The target is the catalytic domain of an L,D-transpeptidase from Pseudonocardiaceae.

Target sequence: MVKPTPCTISDGACIQLSTNQSWVVRGDKIVYGPVPITHGRKGHETPLGDFPVLRKVKNEWSRPYNAPMPWSTYFTESGIAFHEGSLTDPSHGCIHLDPKAAQYYFTNLSIGETVQVVS

Starting minibinder: SVKLSPAQRQRIIDIIRRYAREMAQASREAQPNRPPPEIDEPEQVRQLEKLSDAQLLALGRATLSILRRIAAARAAGRPFDKPKF

Folding the sequences together gives this model.
Amino acid sequence: MVKPTPCTISDGACIQLSTNQSWVVRGDKIVYGPVPITHGRKGHETPLGDFPVLRKVKNEWSRPYNAPMPWSTYFTESGIAFHEGSLTDPSHGCIHLDPKAAQYYFTNLSIGETVQVVS
Amino acid sequence: SVKLSPAQRQRIIDIIRRYAREMAQASREAQPNRPPPEIDEPEQVRQLEKLSDAQLLALGRATLSILRRIAAARAAGRPFDKPKF
Repeated sequence: MVKPTPCTISDGACIQLSTNQSWVVRGDKIVYGPVPITHGRKGHETPLGDFPVLRKVKNEWSRPYNAPMPWSTYFTESGIAFHEGSLTDPSHGCIHLDPKAAQYYFTNLSIGETVQVVS
Repeated sequence: SVKLSPAQRQRIIDIIRRYAREMAQASREAQPNRPPPEIDEPEQVRQLEKLSDAQLLALGRATLSILRRIAAARAAGRPFDKPKF
């Protein structure tokens, strides 16, 4: 079957690190994206694999980095989330989105949905 | 393929609800000067009940792992660090 994204999932969020892109997929159809992202810098790489959305925090704060993480949608046990952030600077592992995309992901991804990260 | 009984599904849902409460508590302890996290428990339950058995199991395993890390941090007298950036 031909998949509409580089990912294999039929539902959820697809992240492609090599092209700095992400999509939201429903029933094997792209419903949002591609949108630009940034992701983890060398030494803080965003991990590959399948992850469930764990929790969402609208006005999150990163205490280790003393910085806001607006519209955070967490998907790793290590504290990696989608959030509004710089699209020009690599992150410390999180997936940065522009403000509109961050809000879309926060609103439209449900707890337990799959986030698939591919290279 | 993953199959869960209704009782197994409920036990996993209870773990995930405990995770949400513990994370909210950890956030309050780590950042007492910021607004506390809010949990819409009826909506949370509705979303969890829609998950497939495979999705629910995967979420349950991840949240149980985090609960263990919270307990270890608490036992050591350390705050639980959670966000990357």

All structures and binding changes described here are computed predictions, not experimental observations.

## Candidate 1: positions 23 and 84

With Met23 to Ile and Lys84 to Met, the binder is predicted to bind worse than the starting design. Ile23 rests against the target's Arg55, as methionine does. Met84 keeps the backbone hydrogen bond to target Gly79 but loses the one to Ser62, along with the contact with Ser78. That looser loop may be the cost, though the two edits cannot be separated.

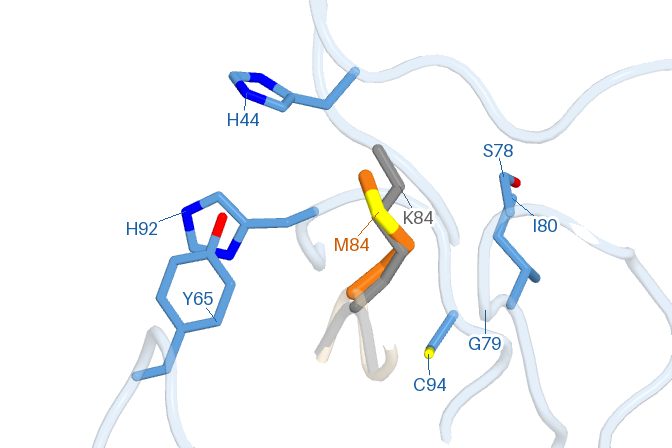
Lys84 to Met near target Ser78, Gly79 and Ile80, with the old side chain gray, the new one orange and target residues blue. Throughout, dashed lines are the polar contacts of just the one model drawn; the text follows the consensus of the predictions, so the two can differ.

## Candidate 2: positions 31 and 84

Gln31 to Val with Lys84 to Asn is also predicted to bind worse. Val31 stays against the target's Trp61. Asn84 hydrogen-bonds to the target backbone at Ser78 and Gly79, but gives up lysine's packing against Ser78 and Ile80 and its backbone pairing with Gly79. Either edit could be responsible.

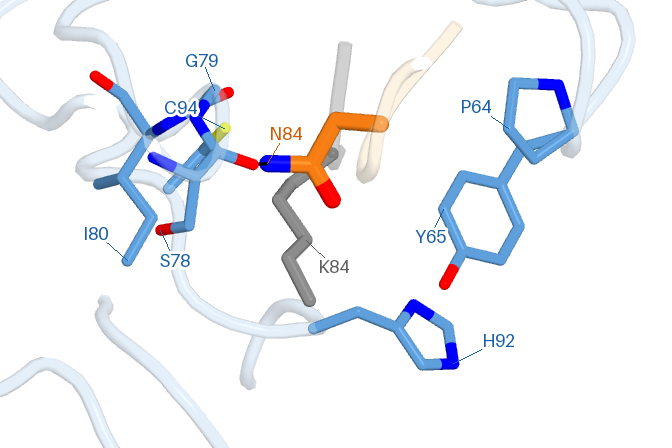
Lys84 to Asn beside the target's Ser78, Gly79 and Ile80.

## Candidate 3: positions 34 and 55

The edits are Arg34 to Trp and Gln55 to Arg, and predicted binding is worse. In its loop, Trp34 preserves arginine's contacts with target Asn59 and Trp61 and adds Pro68, while position 55 in helix 3 still only grazes the target. Binder Leu59 loses target Ile111, but the contacts offer no clear explanation.

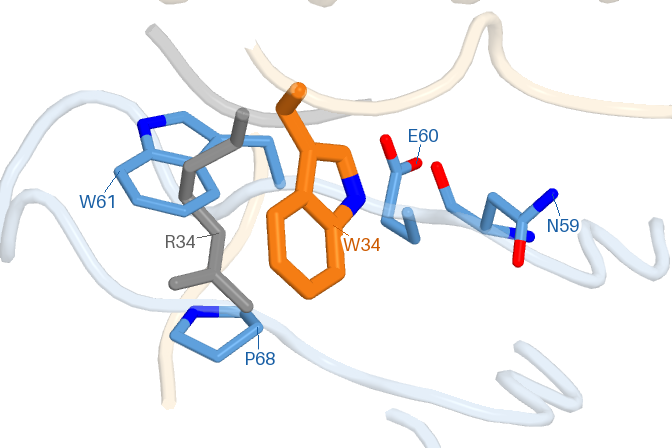
Arg34 to Trp near target Asn59, Trp61 and Pro68, with the old binder overlaid on the new pose.

## Candidate 4: position 82

Lys82 to Trp alone gives a candidate predicted to bind worse. Lysine lightly brushes the target's Ser78 and Gly79, and tryptophan merely skims Arg55. The binder shifts, its Ser65 losing a hydrogen bond to target Glu77 and its Pro83 leaving target Ser62 and Met69. The bulky indole seems to disturb the fit without finding a seat of its own.

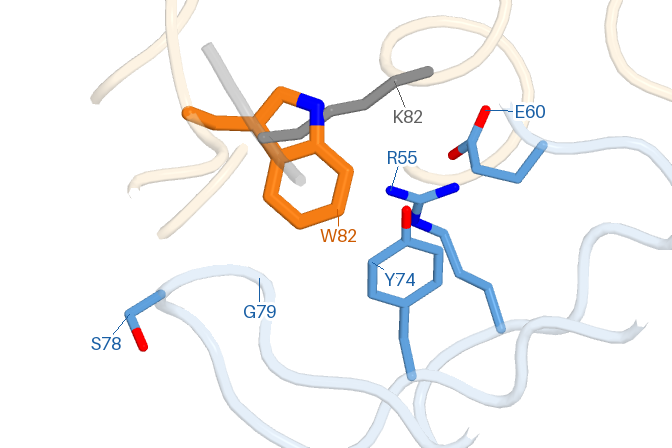
Lys82 to Trp among the target's Arg55, Ser78 and Gly79.

## Candidate 5: position 51

After Leu51 to Val, the binder is predicted to bind far worse. From the loop before helix 3, leucine lies against the target's Gly112, whereas valine hardly reaches it. Glycine offers no side chain to meet halfway, so a short, branched residue probably leaves a gap.

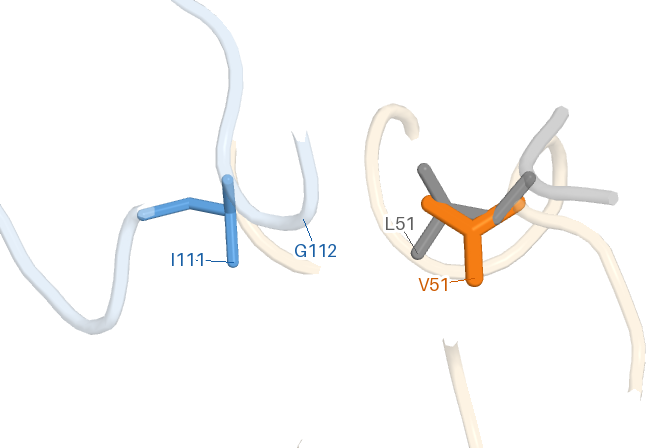
Leu51 to Val opposite target Ile111 and Gly112.

## Candidate 6: position 51

Leu51 to Lys leaves predicted binding about the same, and the starting design remains the best so far. Packing against target Gly112 gives way to hydrogen bonds with Ser110 and the backbone of Ile111. Set beside valine, this suggests that reach matters more here than hydrophobicity.

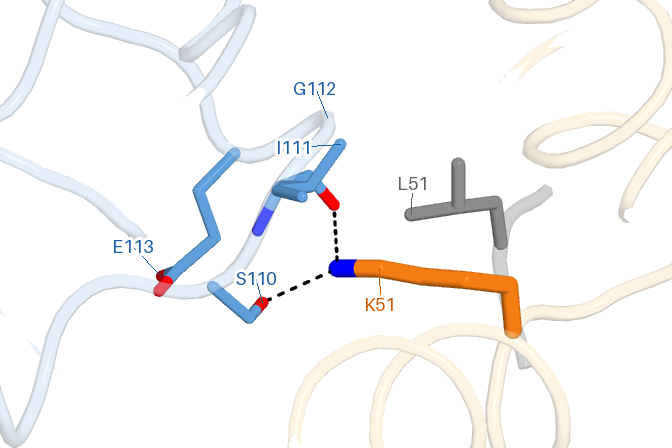
Leu51 to Lys beside target Ser110, Ile111 and Gly112.

## Candidate 7: positions 19 and 31

Combining Tyr19 to Phe with Gln31 to Tyr makes predicted binding worse. Phe19 still lies against the target's Arg55, and Tyr31 adds a hydrogen bond to Trp61 and contact with Arg63. Elsewhere, though, binder Leu51 leaves target Gly112, and binder Leu59 leaves Pro52 and Ile111. The gain at one patch may come at the expense of another.

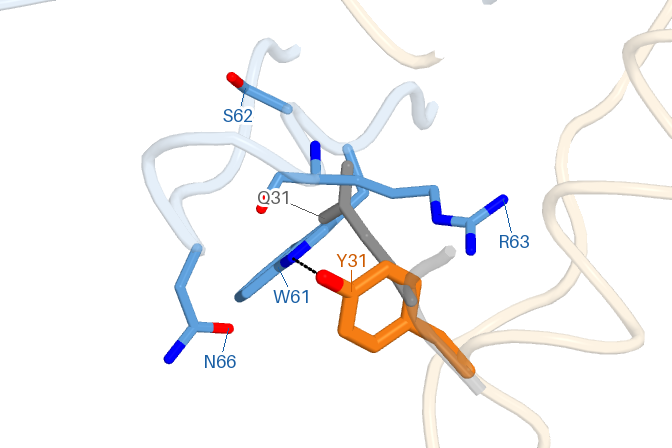
Gln31 to Tyr near target Trp61 and Arg63, with the old binder overlaid on the new pose.

## Candidate 8: positions 20 and 82

With Ala20 to Leu and Lys82 to Tyr, the candidate is predicted to bind better and becomes the best design so far. Leu20 just reaches the target's Leu54 and Arg55, where alanine makes no lasting contact. Tyr82 settles against target Gly79, which lysine only brushes, and binder Tyr19 gains a hydrogen bond to Arg55. Both edits plausibly fill spare room, but neither can be credited alone.

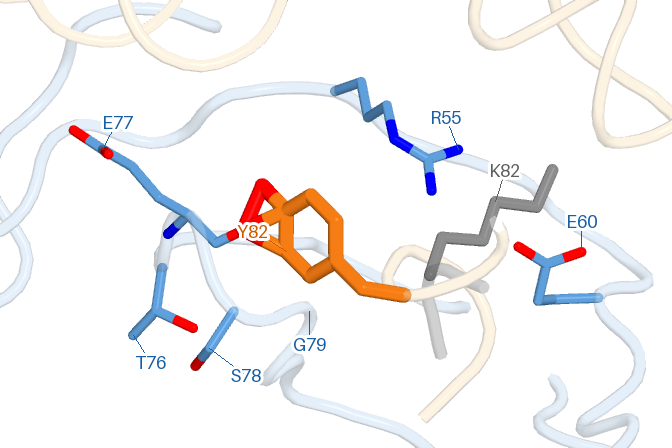
Lys82 to Tyr near the target's Arg55, Ser78 and Gly79.

## Candidate 9: position 65

Ser65 to Lys makes little difference to predicted binding and is not kept. In helix 3, serine's hydrogen bond to the target's Glu77 becomes a salt bridge, but binder Ala62 and Arg69 lose their contacts with that same glutamate. The exchange looks roughly even.

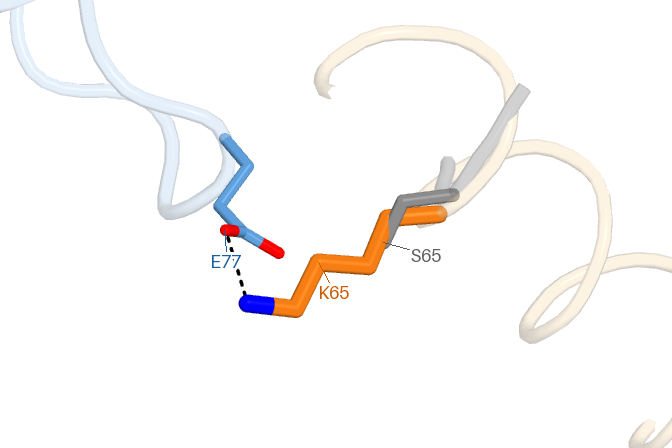
Ser65 to Lys facing target Glu77.

## Candidate 10: positions 23 and 37

Met23 to Tyr with Pro37 to Leu is predicted to bind about as well as the best design so far, so the pair is set aside. Tyr23 keeps methionine's contact with target Arg55 and hydrogen-bonds to both Arg55 and Glu60. Leu37 leans on target Val57, which proline scarcely meets. Binder Tyr19 and Leu59 lose target Leu54 and Ile111 respectively, perhaps cancelling those gains.

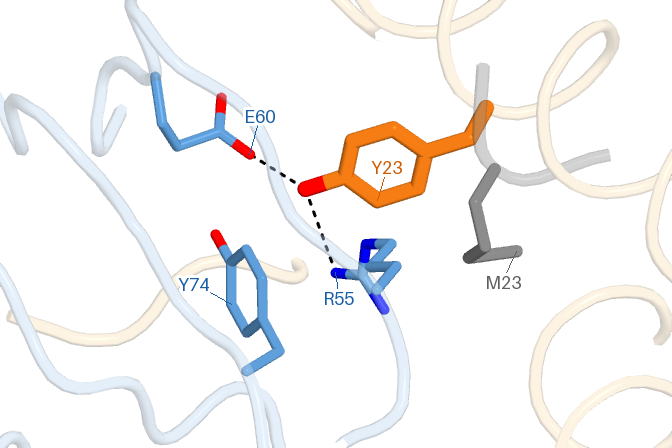
Met23 to Tyr beside the target's Arg55 and Glu60.

## Candidate 11: positions 34 and 55

Arg34 to Ala and Gln55 to Met yield a binder predicted to bind far worse. Met55 makes firmer contact with target Gly112, but Ala34 all but lets go of target Trp61, and binder Glu38 loses its salt bridge to target Lys58. A long, cationic arginine suits an indole ring, so uncovering Trp61 is a likely cause, although that edit is not tested alone.

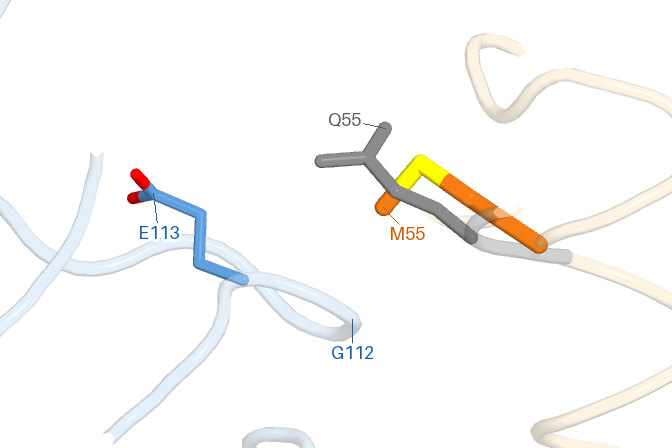
Gln55 to Met next to target Gly112 and Glu113.

## Candidate 12: positions 58 and 62

With Ala58 to Thr and Ala62 to Ser, predicted binding is essentially unchanged, and neither edit is kept. Thr58 sits more snugly against the target's Pro52, and Ser62 adds a hydrogen bond to Glu77, while binder Leu59 loses target Ile111. The new hydroxyls may gain little over their interactions with water.

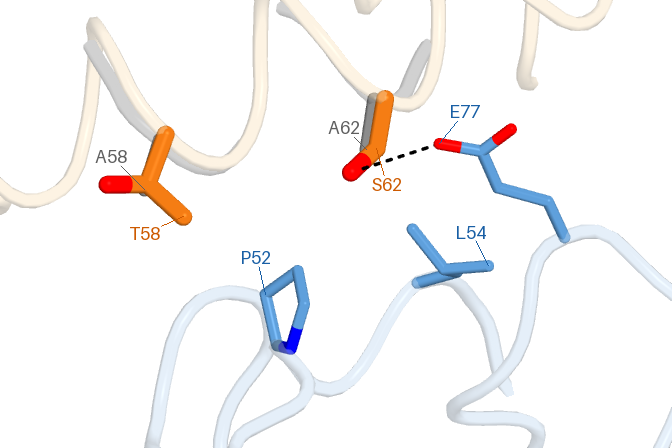
Ala58 to Thr and Ala62 to Ser near target Pro52, Leu54 and Glu77.

## Candidate 13: position 84

Lys84 to Asn, now by itself, is predicted to bind about equally well, and lysine stays. A backbone hydrogen bond to target Ser62 is replaced by bonds to the backbone of Trp61 and Arg63, plus contact with Tyr74. Lysine thus appears dispensable here, and candidate 2's decline may reflect Val31 or the different surrounding sequence.

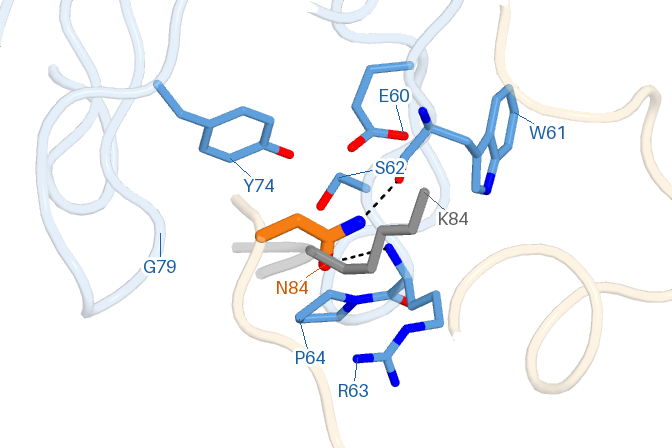
Lys84 to Asn among the target's Trp61, Arg63 and Tyr74.

## Candidate 14: positions 66 and 83

Ile66 to Ala with Pro83 to Tyr is predicted to bind better, and both edits carry forward. Ala66 largely withdraws from the target's Glu77. Where proline only skims target Gly79, Tyr83 lies across Glu60, Ser62 and Pro64, its backbone hydrogen-bonding to Ser62. The gain could come from that broader contact or from removing a greasy side chain beside a carboxylate.

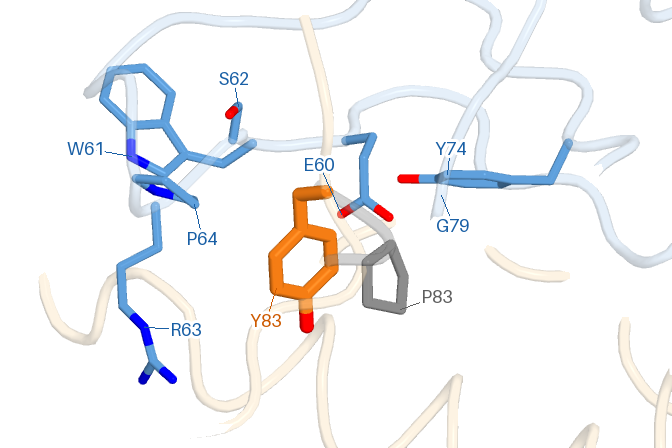
Pro83 to Tyr near target Glu60, Ser62 and Pro64, with the old binder overlaid on the new pose.

## Candidate 15: position 83

Reverting Tyr83 to Pro leaves predicted binding about level, so tyrosine is retained. Proline now keeps the backbone bond to target Ser62 and trades Glu60 and Pro64 for Met69 and Tyr74. Since the benefit survives without tyrosine, Ala66 is the likelier source of the previous gain.

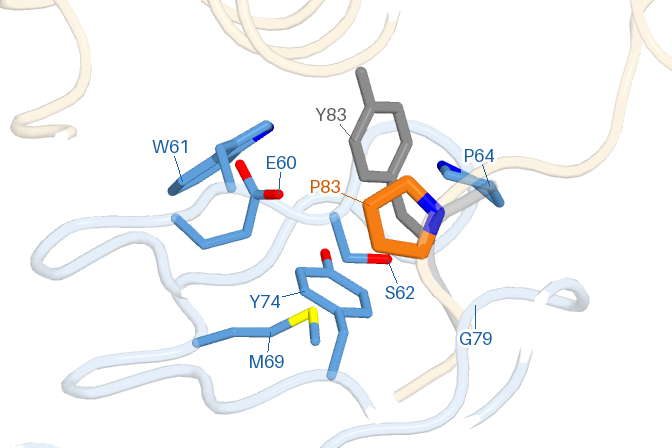
Tyr83 to Pro beside the target's Ser62, Met69 and Tyr74.

## Candidate 16: position 23

With Met23 to Tyr alone, the candidate is predicted to bind better and takes over as the best design so far. The ring maintains packing against target Arg55 and adds a hydrogen bond to Glu60, which plausibly explains the gain. In candidate 10, Leu37 or the different background may have masked this benefit.

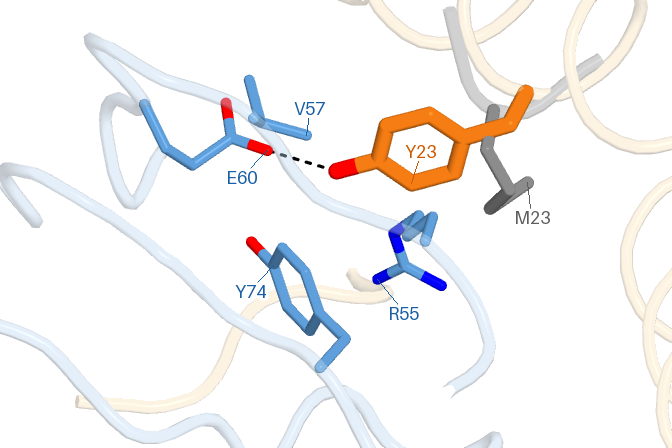
Met23 to Tyr near target Arg55, Val57 and Glu60.

## Candidate 17: positions 38 and 84

Glu38 to Pro with Lys84 to Tyr is predicted to bind worse and is dropped. Proline, which lacks a backbone NH, loses glutamate's hydrogen bonds to the target's Lys58 and Asn59. Tyr84 reaches target His44 and His92 but forfeits the backbone bonds to Ser62 and Gly79. Both loops lose anchoring, and either loss could matter.

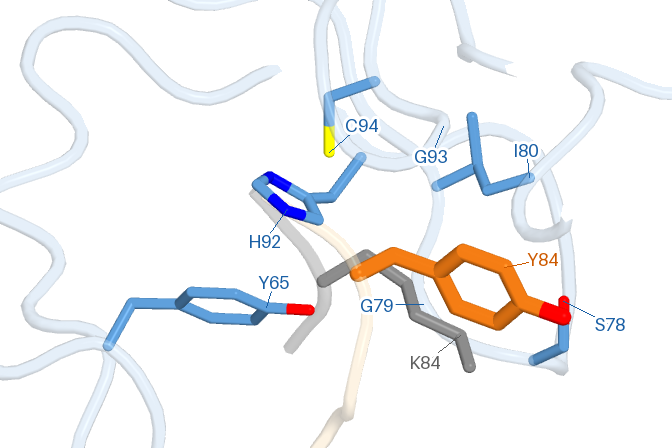
Lys84 to Tyr among the target's Ser78, Ile80 and His92.

## The best design and what the target wants

Candidate 16 is the best overall and is predicted to bind far better than the start. It carries Ala20 to Leu, Met23 to Tyr, Ile66 to Ala, Lys82 to Tyr and Pro83 to Tyr.

Final sequence: SVKLSPAQRQRIIDIIRRYLREYAQASREAQPNRPPPEIDEPEQVRQLEKLSDAQLLALGRATLSALRRIAAARAAGRPFDYYKF

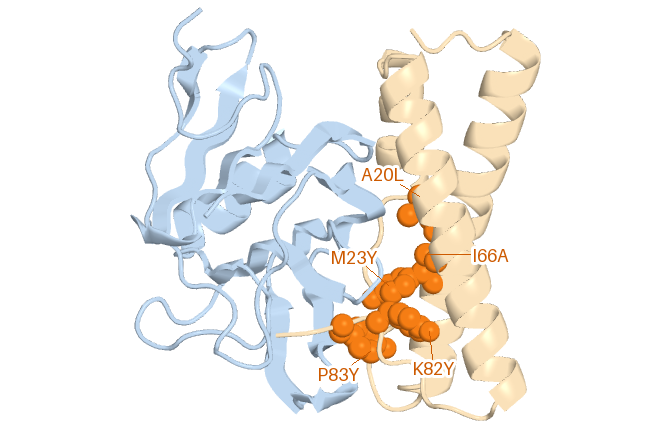
The final complex, with the target pale blue, the binder pale orange and side chains that differ from the start as orange spheres.

The predictions favor surrounding the target's Arg55 with Tyr19, Leu20 and Tyr23 from helix 1, the tyrosines supplying both packing and hydrogen bonds. They favor a long side chain at binder position 51, leucine or lysine, to reach target Ser110 to Gly112, with binder Leu59 covering the hydrophobic Pro52, Leu54 and Ile111 nearby. Opposite target Glu77, a small residue appears preferable at position 66, and serine serves as well as lysine at 65.

In the binder's loops, the favored design keeps Arg34 against target Trp61 and Glu38 paired with the backbone of target Lys58. Its tail holds on through backbone hydrogen bonds from Lys84 and Phe85, with the phenyl ring against target Tyr65, Ala67 and His83. Position 83 accepts proline or tyrosine, and 84 can tolerate asparagine.

The predictions argue against valine at 51 and tryptophan at 82 and, less certainly because the edits come paired, against alanine at 34 and edits that break the loops' backbone hydrogen bonds. An added contact often brings no predicted benefit when another is lost elsewhere.